An oily patch interspersed with acidic side chains poses a double problem: a binder has to cover the nonpolar surface without cutting nearby charges off from water and leaving them unpaired. The site studied here, on a VOC domain-containing protein, was of this kind, and the binder was a nanobody. All structures and binding outcomes below came from a predictive model, and none was measured in the laboratory.

Target sequence: MIKGFGGIFWRTRNLEAIKKWYSDVLQVEIEDWNGTVIKPQAGNETIFSFFSENDSYFPTEQQVMLNFQVYNLDETIKHLEQIGVPLAKKKESSEFGQFIWIEDPEGRLIELWEK

Starting nanobody: QVQLQESGGGLVQAGGSLRLSCAASGSISSNNYMGWYRQAPGKEREFVAGITRGGRTFYADSVKGRFTISRDNAKNTVYLQMNSLKPEDTAVYYCAVIVNFHFPAPRPLTDEDVYWGQGTQVTVSS

The predicted pose of the binder on its target:
Amino acid sequence: MIKGFGGIFWRTRNLEAIKKWYSDVLQVEIEDWNGTVIKPQAGNETIFSFFSENDSYFPTEQQVMLNFQVYNLDETIKHLEQIGVPLAKKKESSEFGQFIWIEDPEGRLIELWEK
Amino acid sequence: QVQLQESGGGLVQAGGSLRLSCAASGSISSNNYMGWYRQAPGKEREFVAGITRGGRTFYADSVKGRFTISRDNAKNTVYLQMNSLKPEDTAVYYCAVIVNFHFPAPRPLTDEDVYWGQGTQVTVSS
């Protein structure tokens, strides 16, 4: 029945600031309809899962945490450093890959993952 | 609290086999992940194999094809069948349980949701 994810839509308090931030971080053009089309690439899987309301893996007041899969996390870290975006937490490695976290201008925790 | 009871370690000749077991008890969430780590003298603890409650398995490259992880959910027990053992497999093997597991979320080895057994020595002689 489900072909896959069709989109994620978020509200923002400052549309122009959020568009610029995500454009710089993701290195994509945010188009005049205030979005971009991200096409899945080879090896990209999308995870759909649920955390209990009290699980602190991400802030308990945050309802959704986006995870963007990246090609090379070390290069991503260099890029974030160059544009002045600090890591929110220490880089973690596991059998599932490498992870970093950043905070958007409105306090959303975002996860970046190299599989 | 989660308690882990390991068994099955010992001394074995290269090319031999051992089977490790680890029984978990206590407050174990239904969304748990069980696994094996090992630590050789002078080295950091490293991942060996892991298994979800649903049976999805993960292996370190160094043990793929030689080790098989399995679990019995009714007993909350994880097993590691170690075949074709090499001297490089010599280490203390630790059972671990991650409660509140969410793929692919990493947990630091010191996380409060990660519980450890006391370890069992595996020694592979040449």

Residues are numbered sequentially along each chain, not by an antibody scheme. The site comprised the target's strand residues Phe99, Trp101 and Trp113, together with loops carrying Ile47, Phe51, Tyr57, Phe96 and the acids Glu45, Asp55, Glu92 and Glu95. The nanobody met it mainly through its third binding loop, CDR3. Each round mutated the best design so far and was judged against it.

Round 1 put aspartate in place of the nanobody's Phe103 and tyrosine in place of Pro108, and predicted affinity was far lower. Phe103 had rested against the target's Ile47 and Phe96, while Pro108 only grazed Glu92. The model could not place the variant reliably. A charge on that oily surface seems the likelier culprit, but the mutations were not tested separately.

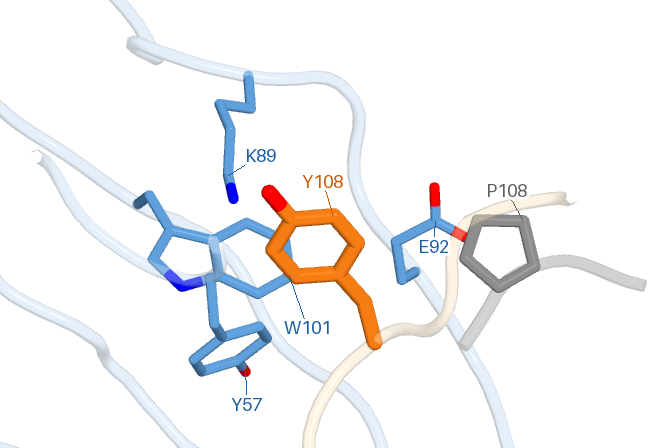
Tyrosine (orange) in place of Pro108 (gray), laid onto the earlier pose, with target Tyr57, Glu92 and Trp101 in blue. These views use one predicted model apiece and draw its polar contacts as dashes; a bond that most other predictions lack is treated as absent in the text.

Tyrosine in place of Pro104, in round 2, underperformed badly in silico. The proline had lain against the target's Phe99 and Trp113, and no dependable pose remained. Proline is compact and restricts the backbone, so the swap may have cost both fit and loop shape.

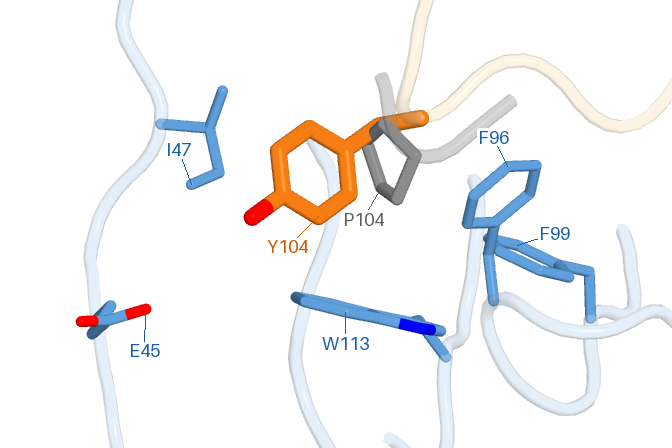
Tyrosine in place of Pro104, with target Ile47, Phe96, Phe99 and Trp113.

In round 3, leucine in place of His102 made the nanobody much less likely to bind, by the model. Histidine had touched the target's Phe51 and hydrogen-bonded to Asp55; the variant's position was uncertain. Leucine offers neither a flat ring nor polar atoms, and either loss could have mattered.

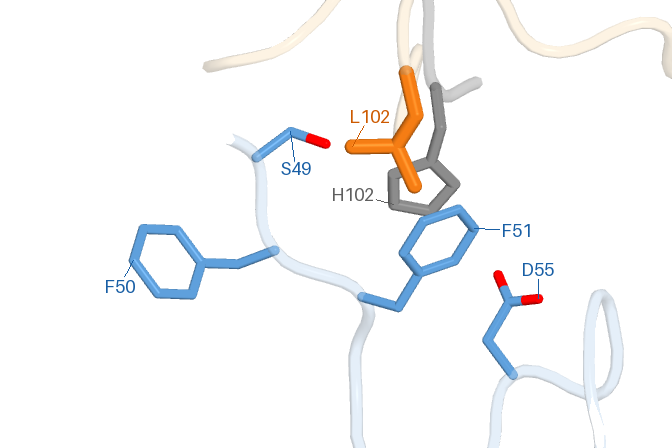
Leucine in place of His102, with target Phe50, Phe51 and Asp55.

Round 4 combined arginine in place of Tyr33 with tryptophan in place of Pro106, and predicted affinity was higher. In CDR1, Tyr33 had hydrogen-bonded to the target's Glu95 and leaned on it and Phe96; arginine instead formed a salt bridge with Glu95. Pro106 had sat against the target's Tyr57, Glu92, Phe99 and Trp101. Tryptophan kept the last three, added Ser94 and hydrogen-bonded to the backbone of Ser93, while its own backbone bonded to Tyr57.

Nearby, the nanobody's His102 traded its bond to Asp55 for one to the target's Phe50 backbone, and Pro104 reached Ile47. Charge pairing and a broader aromatic face could each explain the gain, so neither mutation could claim it alone. Both were carried forward.

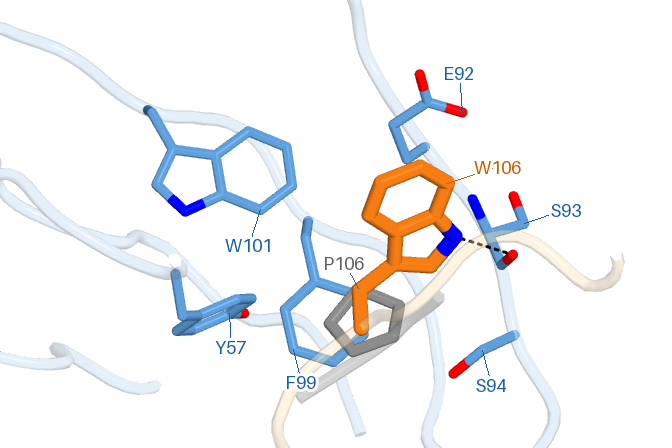
Tryptophan in place of Pro106, with target Tyr57, Glu92, Ser93, Phe99 and Trp101.

Isoleucine in place of Phe101, in round 5, was expected to hurt severely. The ring had met the target's Phe96, and the model found no convincing arrangement without it. This suggested that the contact depended on aromatic shape as well as oiliness.

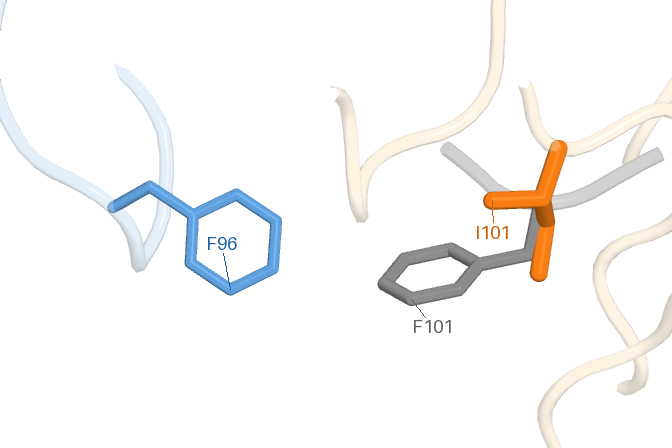
Isoleucine in place of Phe101, laid onto the earlier pose, with target Phe96.

Round 6 introduced isoleucine in place of Arg56 and glutamine in place of His102, and predicted affinity fell steeply. Arg56, in CDR2, had only brushed the target's Glu45, whereas His102 had engaged Phe50 and Phe51. No trustworthy pose emerged. With round 3, this hinted that position 102 needed a ring and polarity together, though losing the arginine may also have contributed.

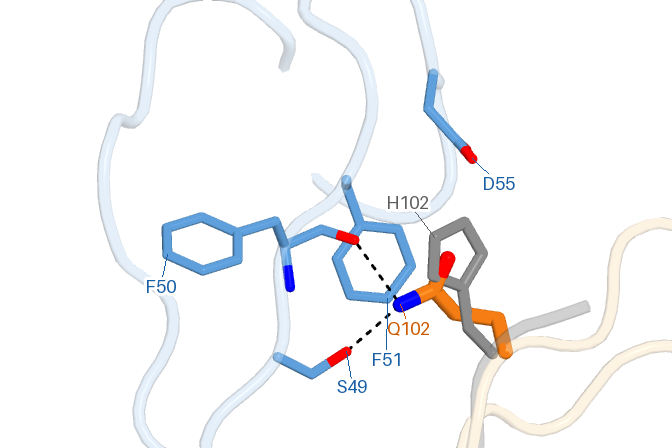
Glutamine in place of His102, with target Phe50, Phe51 and Asp55.

With tyrosine in place of Phe58, the round 7 variant was far less likely to bind, by the model. This CDR2 ring had pressed on the target's Phe96, and adding just a hydroxyl left the complex poorly defined. The hydroxyl may have lacked room or a partner, but the contacts did not show why.

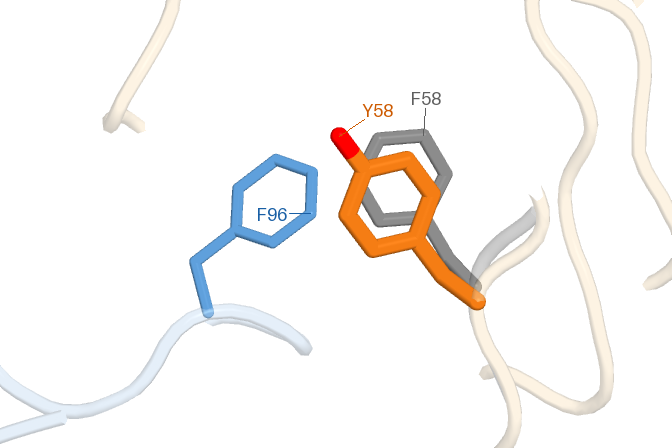
Tyrosine in place of Phe58, laid onto the earlier pose, with target Phe96.

Round 8 tried leucine in place of Pro104, which underperformed by a wide margin in silico. The proline now nestled among the target's Ile47, Phe96 and Trp113, and the leucine variant could not be positioned with confidence. Leucine suits such neighbours chemically, which pointed to proline's size or rigidity as the important property.

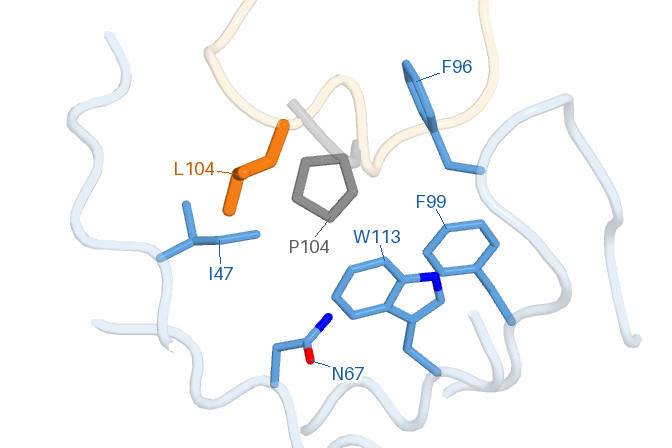
Leucine in place of Pro104, laid onto the earlier pose, with target Ile47, Phe96 and Trp113.

In round 9, tyrosine in place of Phe103 was expected to help. The ring kept its contacts with the target's Ile47 and Phe96, gained Trp113, and hydrogen-bonded to Glu45. The chemical change was the same as in round 7, but here the hydroxyl had a visible partner, probably letting one residue serve both the oily patch and its acidic edge. Tyr103 was kept.

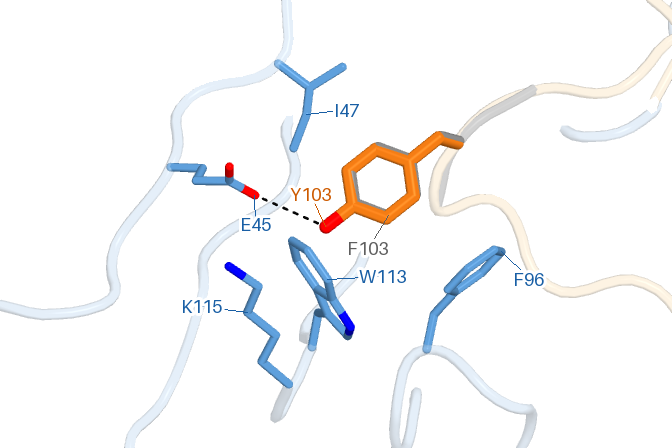
Tyrosine in place of Phe103, with target Glu45, Ile47, Phe96 and Trp113.

Predicted affinity was much lower in round 10, with tryptophan in place of Tyr103. Tyrosine's bond to the target's Glu45 and its fit against Ile47, Phe96 and Trp113 gave way to an uncertain pose. Since phenylalanine had worked without a hydroxyl, the bulkier double ring was the more plausible problem.

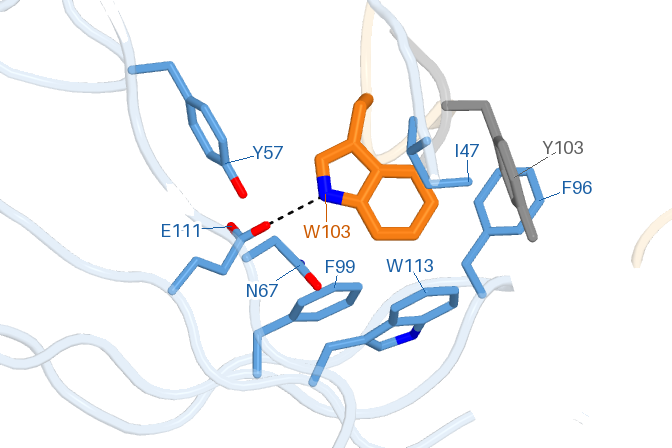
Tryptophan in place of Tyr103, with target Ile47, Phe96, Phe99 and Trp113.

Round 11 put tyrosine in place of Ala105, a mutation expected to hurt greatly. Alanine's methyl group had touched the target's Tyr57, and the model settled on no clear complex for the variant. There was probably too little space for a ring.

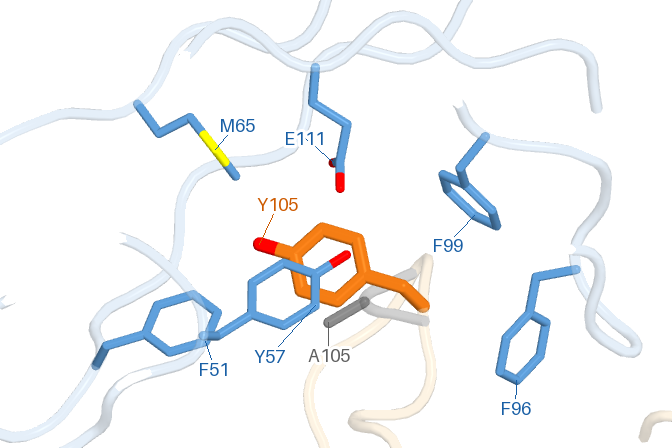
Tyrosine in place of Ala105, with target Phe51, Tyr57 and Phe99.

Valine in place of Pro104 left the round 12 nanobody much less likely to bind, by the model. Proline's seat among the target's Ile47, Phe96 and Trp113 was not reliably reproduced. Valine is close to proline in size, so bulk alone seemed insufficient to explain this position, and the ring's hold on the backbone looked more important.

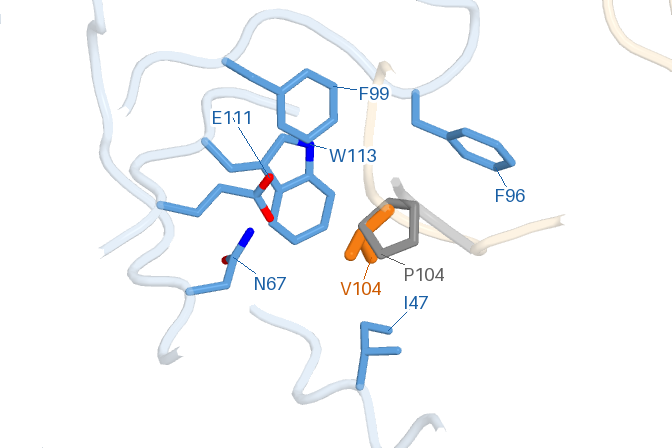
Valine in place of Pro104, with target Ile47, Phe96 and Trp113.

In round 13, lysine in place of Trp106 underperformed in silico, though not drastically. Lysine retained the backbone bond to the target's Tyr57 and lay along Glu92, Ser93, Ser94 and Phe99, but lost the contact with Trp101 and the hydrogen bond to Ser93. A salt bridge that the nanobody's Arg56 had by then formed with Glu45 also disappeared. The flexible chain apparently replaced only part of the ring's surface, and its charge found no salt bridge with Glu92.

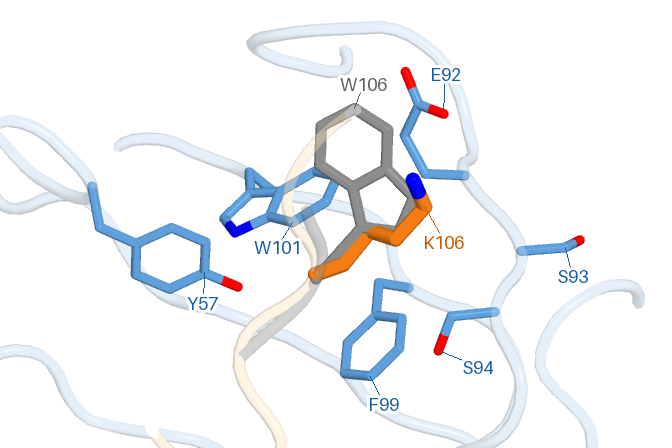
Lysine in place of Trp106, with target Tyr57, Glu92, Ser93, Phe99 and Trp101.

Round 14 tested arginine in place of Tyr103, and predicted affinity dropped sharply. Tyrosine had bonded to the target's Glu45 while covering Ile47, Phe96 and Trp113; arginine yielded no credible pose. Although it could in principle pair with Glu45, its charge was probably ill suited to the nonpolar neighbours.

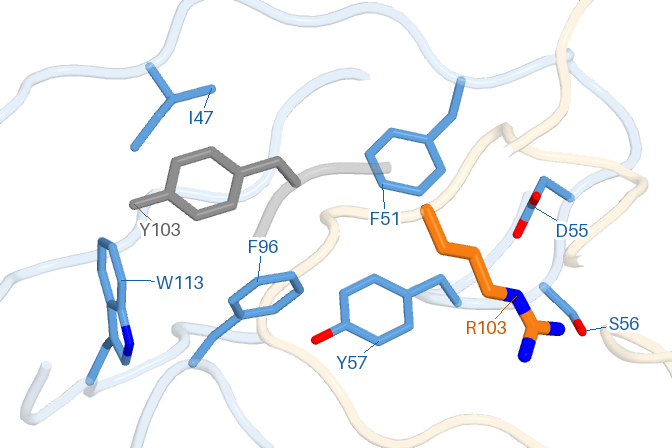
Arginine in place of Tyr103, laid onto the earlier pose, with target Ile47, Asp55, Phe96 and Trp113.

Leucine in place of Pro104 returned in round 15, now beside Tyr103, and was expected to hurt badly. Proline still touched the target's Ile47, Phe96 and Trp113, and the leucine variant again had no well-defined placement. The new neighbour had evidently not relaxed the preference for proline.

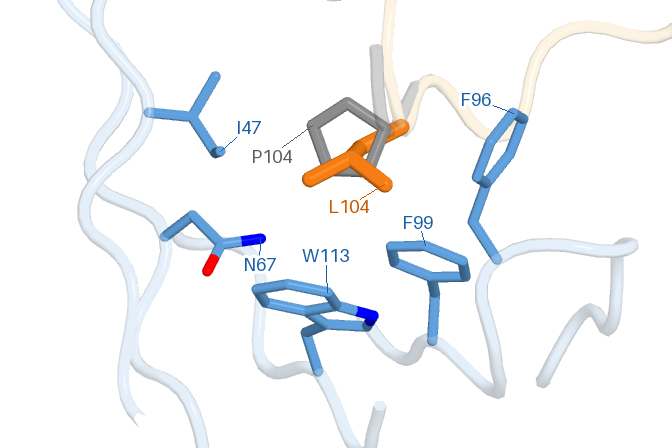
Leucine in place of Pro104, with target Ile47, Phe96, Phe99 and Trp113.

In round 16, aspartate in place of Ile98 outperformed the best design so far in silico. Neither side chain made lasting contact with the target, but the nanobody's Asn100 gained a hydrogen bond to the target's Asp55. The mutation may have adjusted the shape of CDR3, although the contacts did not establish how. Asp98 was retained.

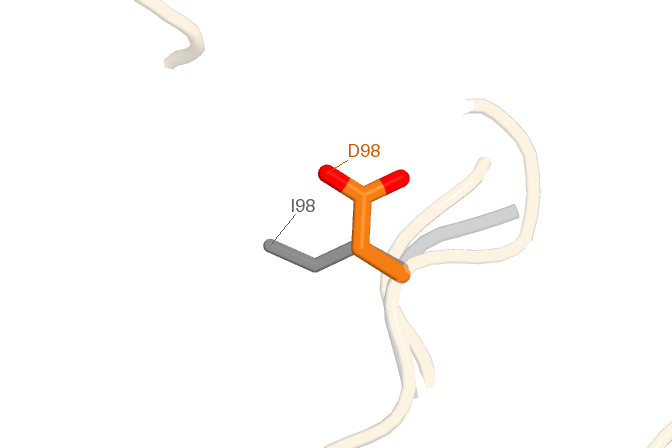
Aspartate in place of Ile98, with no target residue near enough to draw.

Round 17 paired tyrosine in place of Asn100 with leucine in place of Phe101, and the result was far less likely to bind, by the model. Asn100 had bonded to the target's Asp55 and Phe101 had met Phe96; the variant's pose was unresolved. Losing the ring echoed round 5, but either mutation could have been responsible.

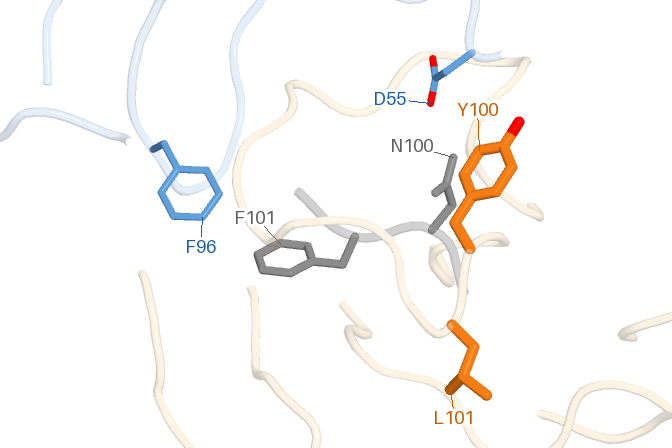
Tyrosine in place of Asn100 and leucine in place of Phe101, with target Asp55 and Phe96.

The best design overall was that of round 16, carrying Arg33, Asp98, Tyr103 and Trp106. Its predicted affinity was far higher than the starting nanobody's, and its interface was modelled with confidence.

Final nanobody: QVQLQESGGGLVQAGGSLRLSCAASGSISSNNRMGWYRQAPGKEREFVAGITRGGRTFYADSVKGRFTISRDNAKNTVYLQMNSLKPEDTAVYYCAVDVNFHYPAWRPLTDEDVYWGQGTQVTVSS

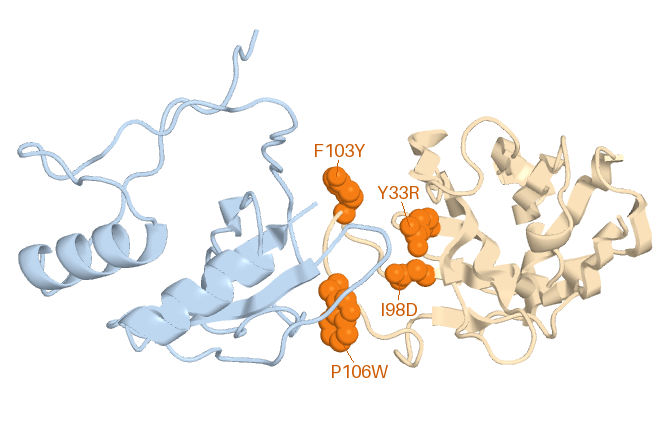
The final complex, with the target pale blue, the nanobody pale orange and the mutated side chains as orange spheres.

For this target, the predictions favored a closely fitted core running from nanobody positions 101 to 106. They preferred phenylalanines at 58 and 101 against the target's Phe96, histidine at 102 beside Phe50 and Phe51, and tyrosine at 103 to span the oily patch and Glu45. They also favored proline at 104 against Ile47, Phe96 and Trp113, a small residue at 105 beside Tyr57, and tryptophan at 106 over Phe99 and Trp101.

Around this core, the best model paired the nanobody's Arg33, Arg56 and Asn100 with the target's Glu95, Glu45 and Asp55, respectively, supported indirectly by aspartate at 98. The changes to avoid, by these predictions, were charge at 103 or 106, larger rings at 103 or 105, a hydroxyl at 58, aliphatic substitutes at 101 or 102, and replacement of Pro104.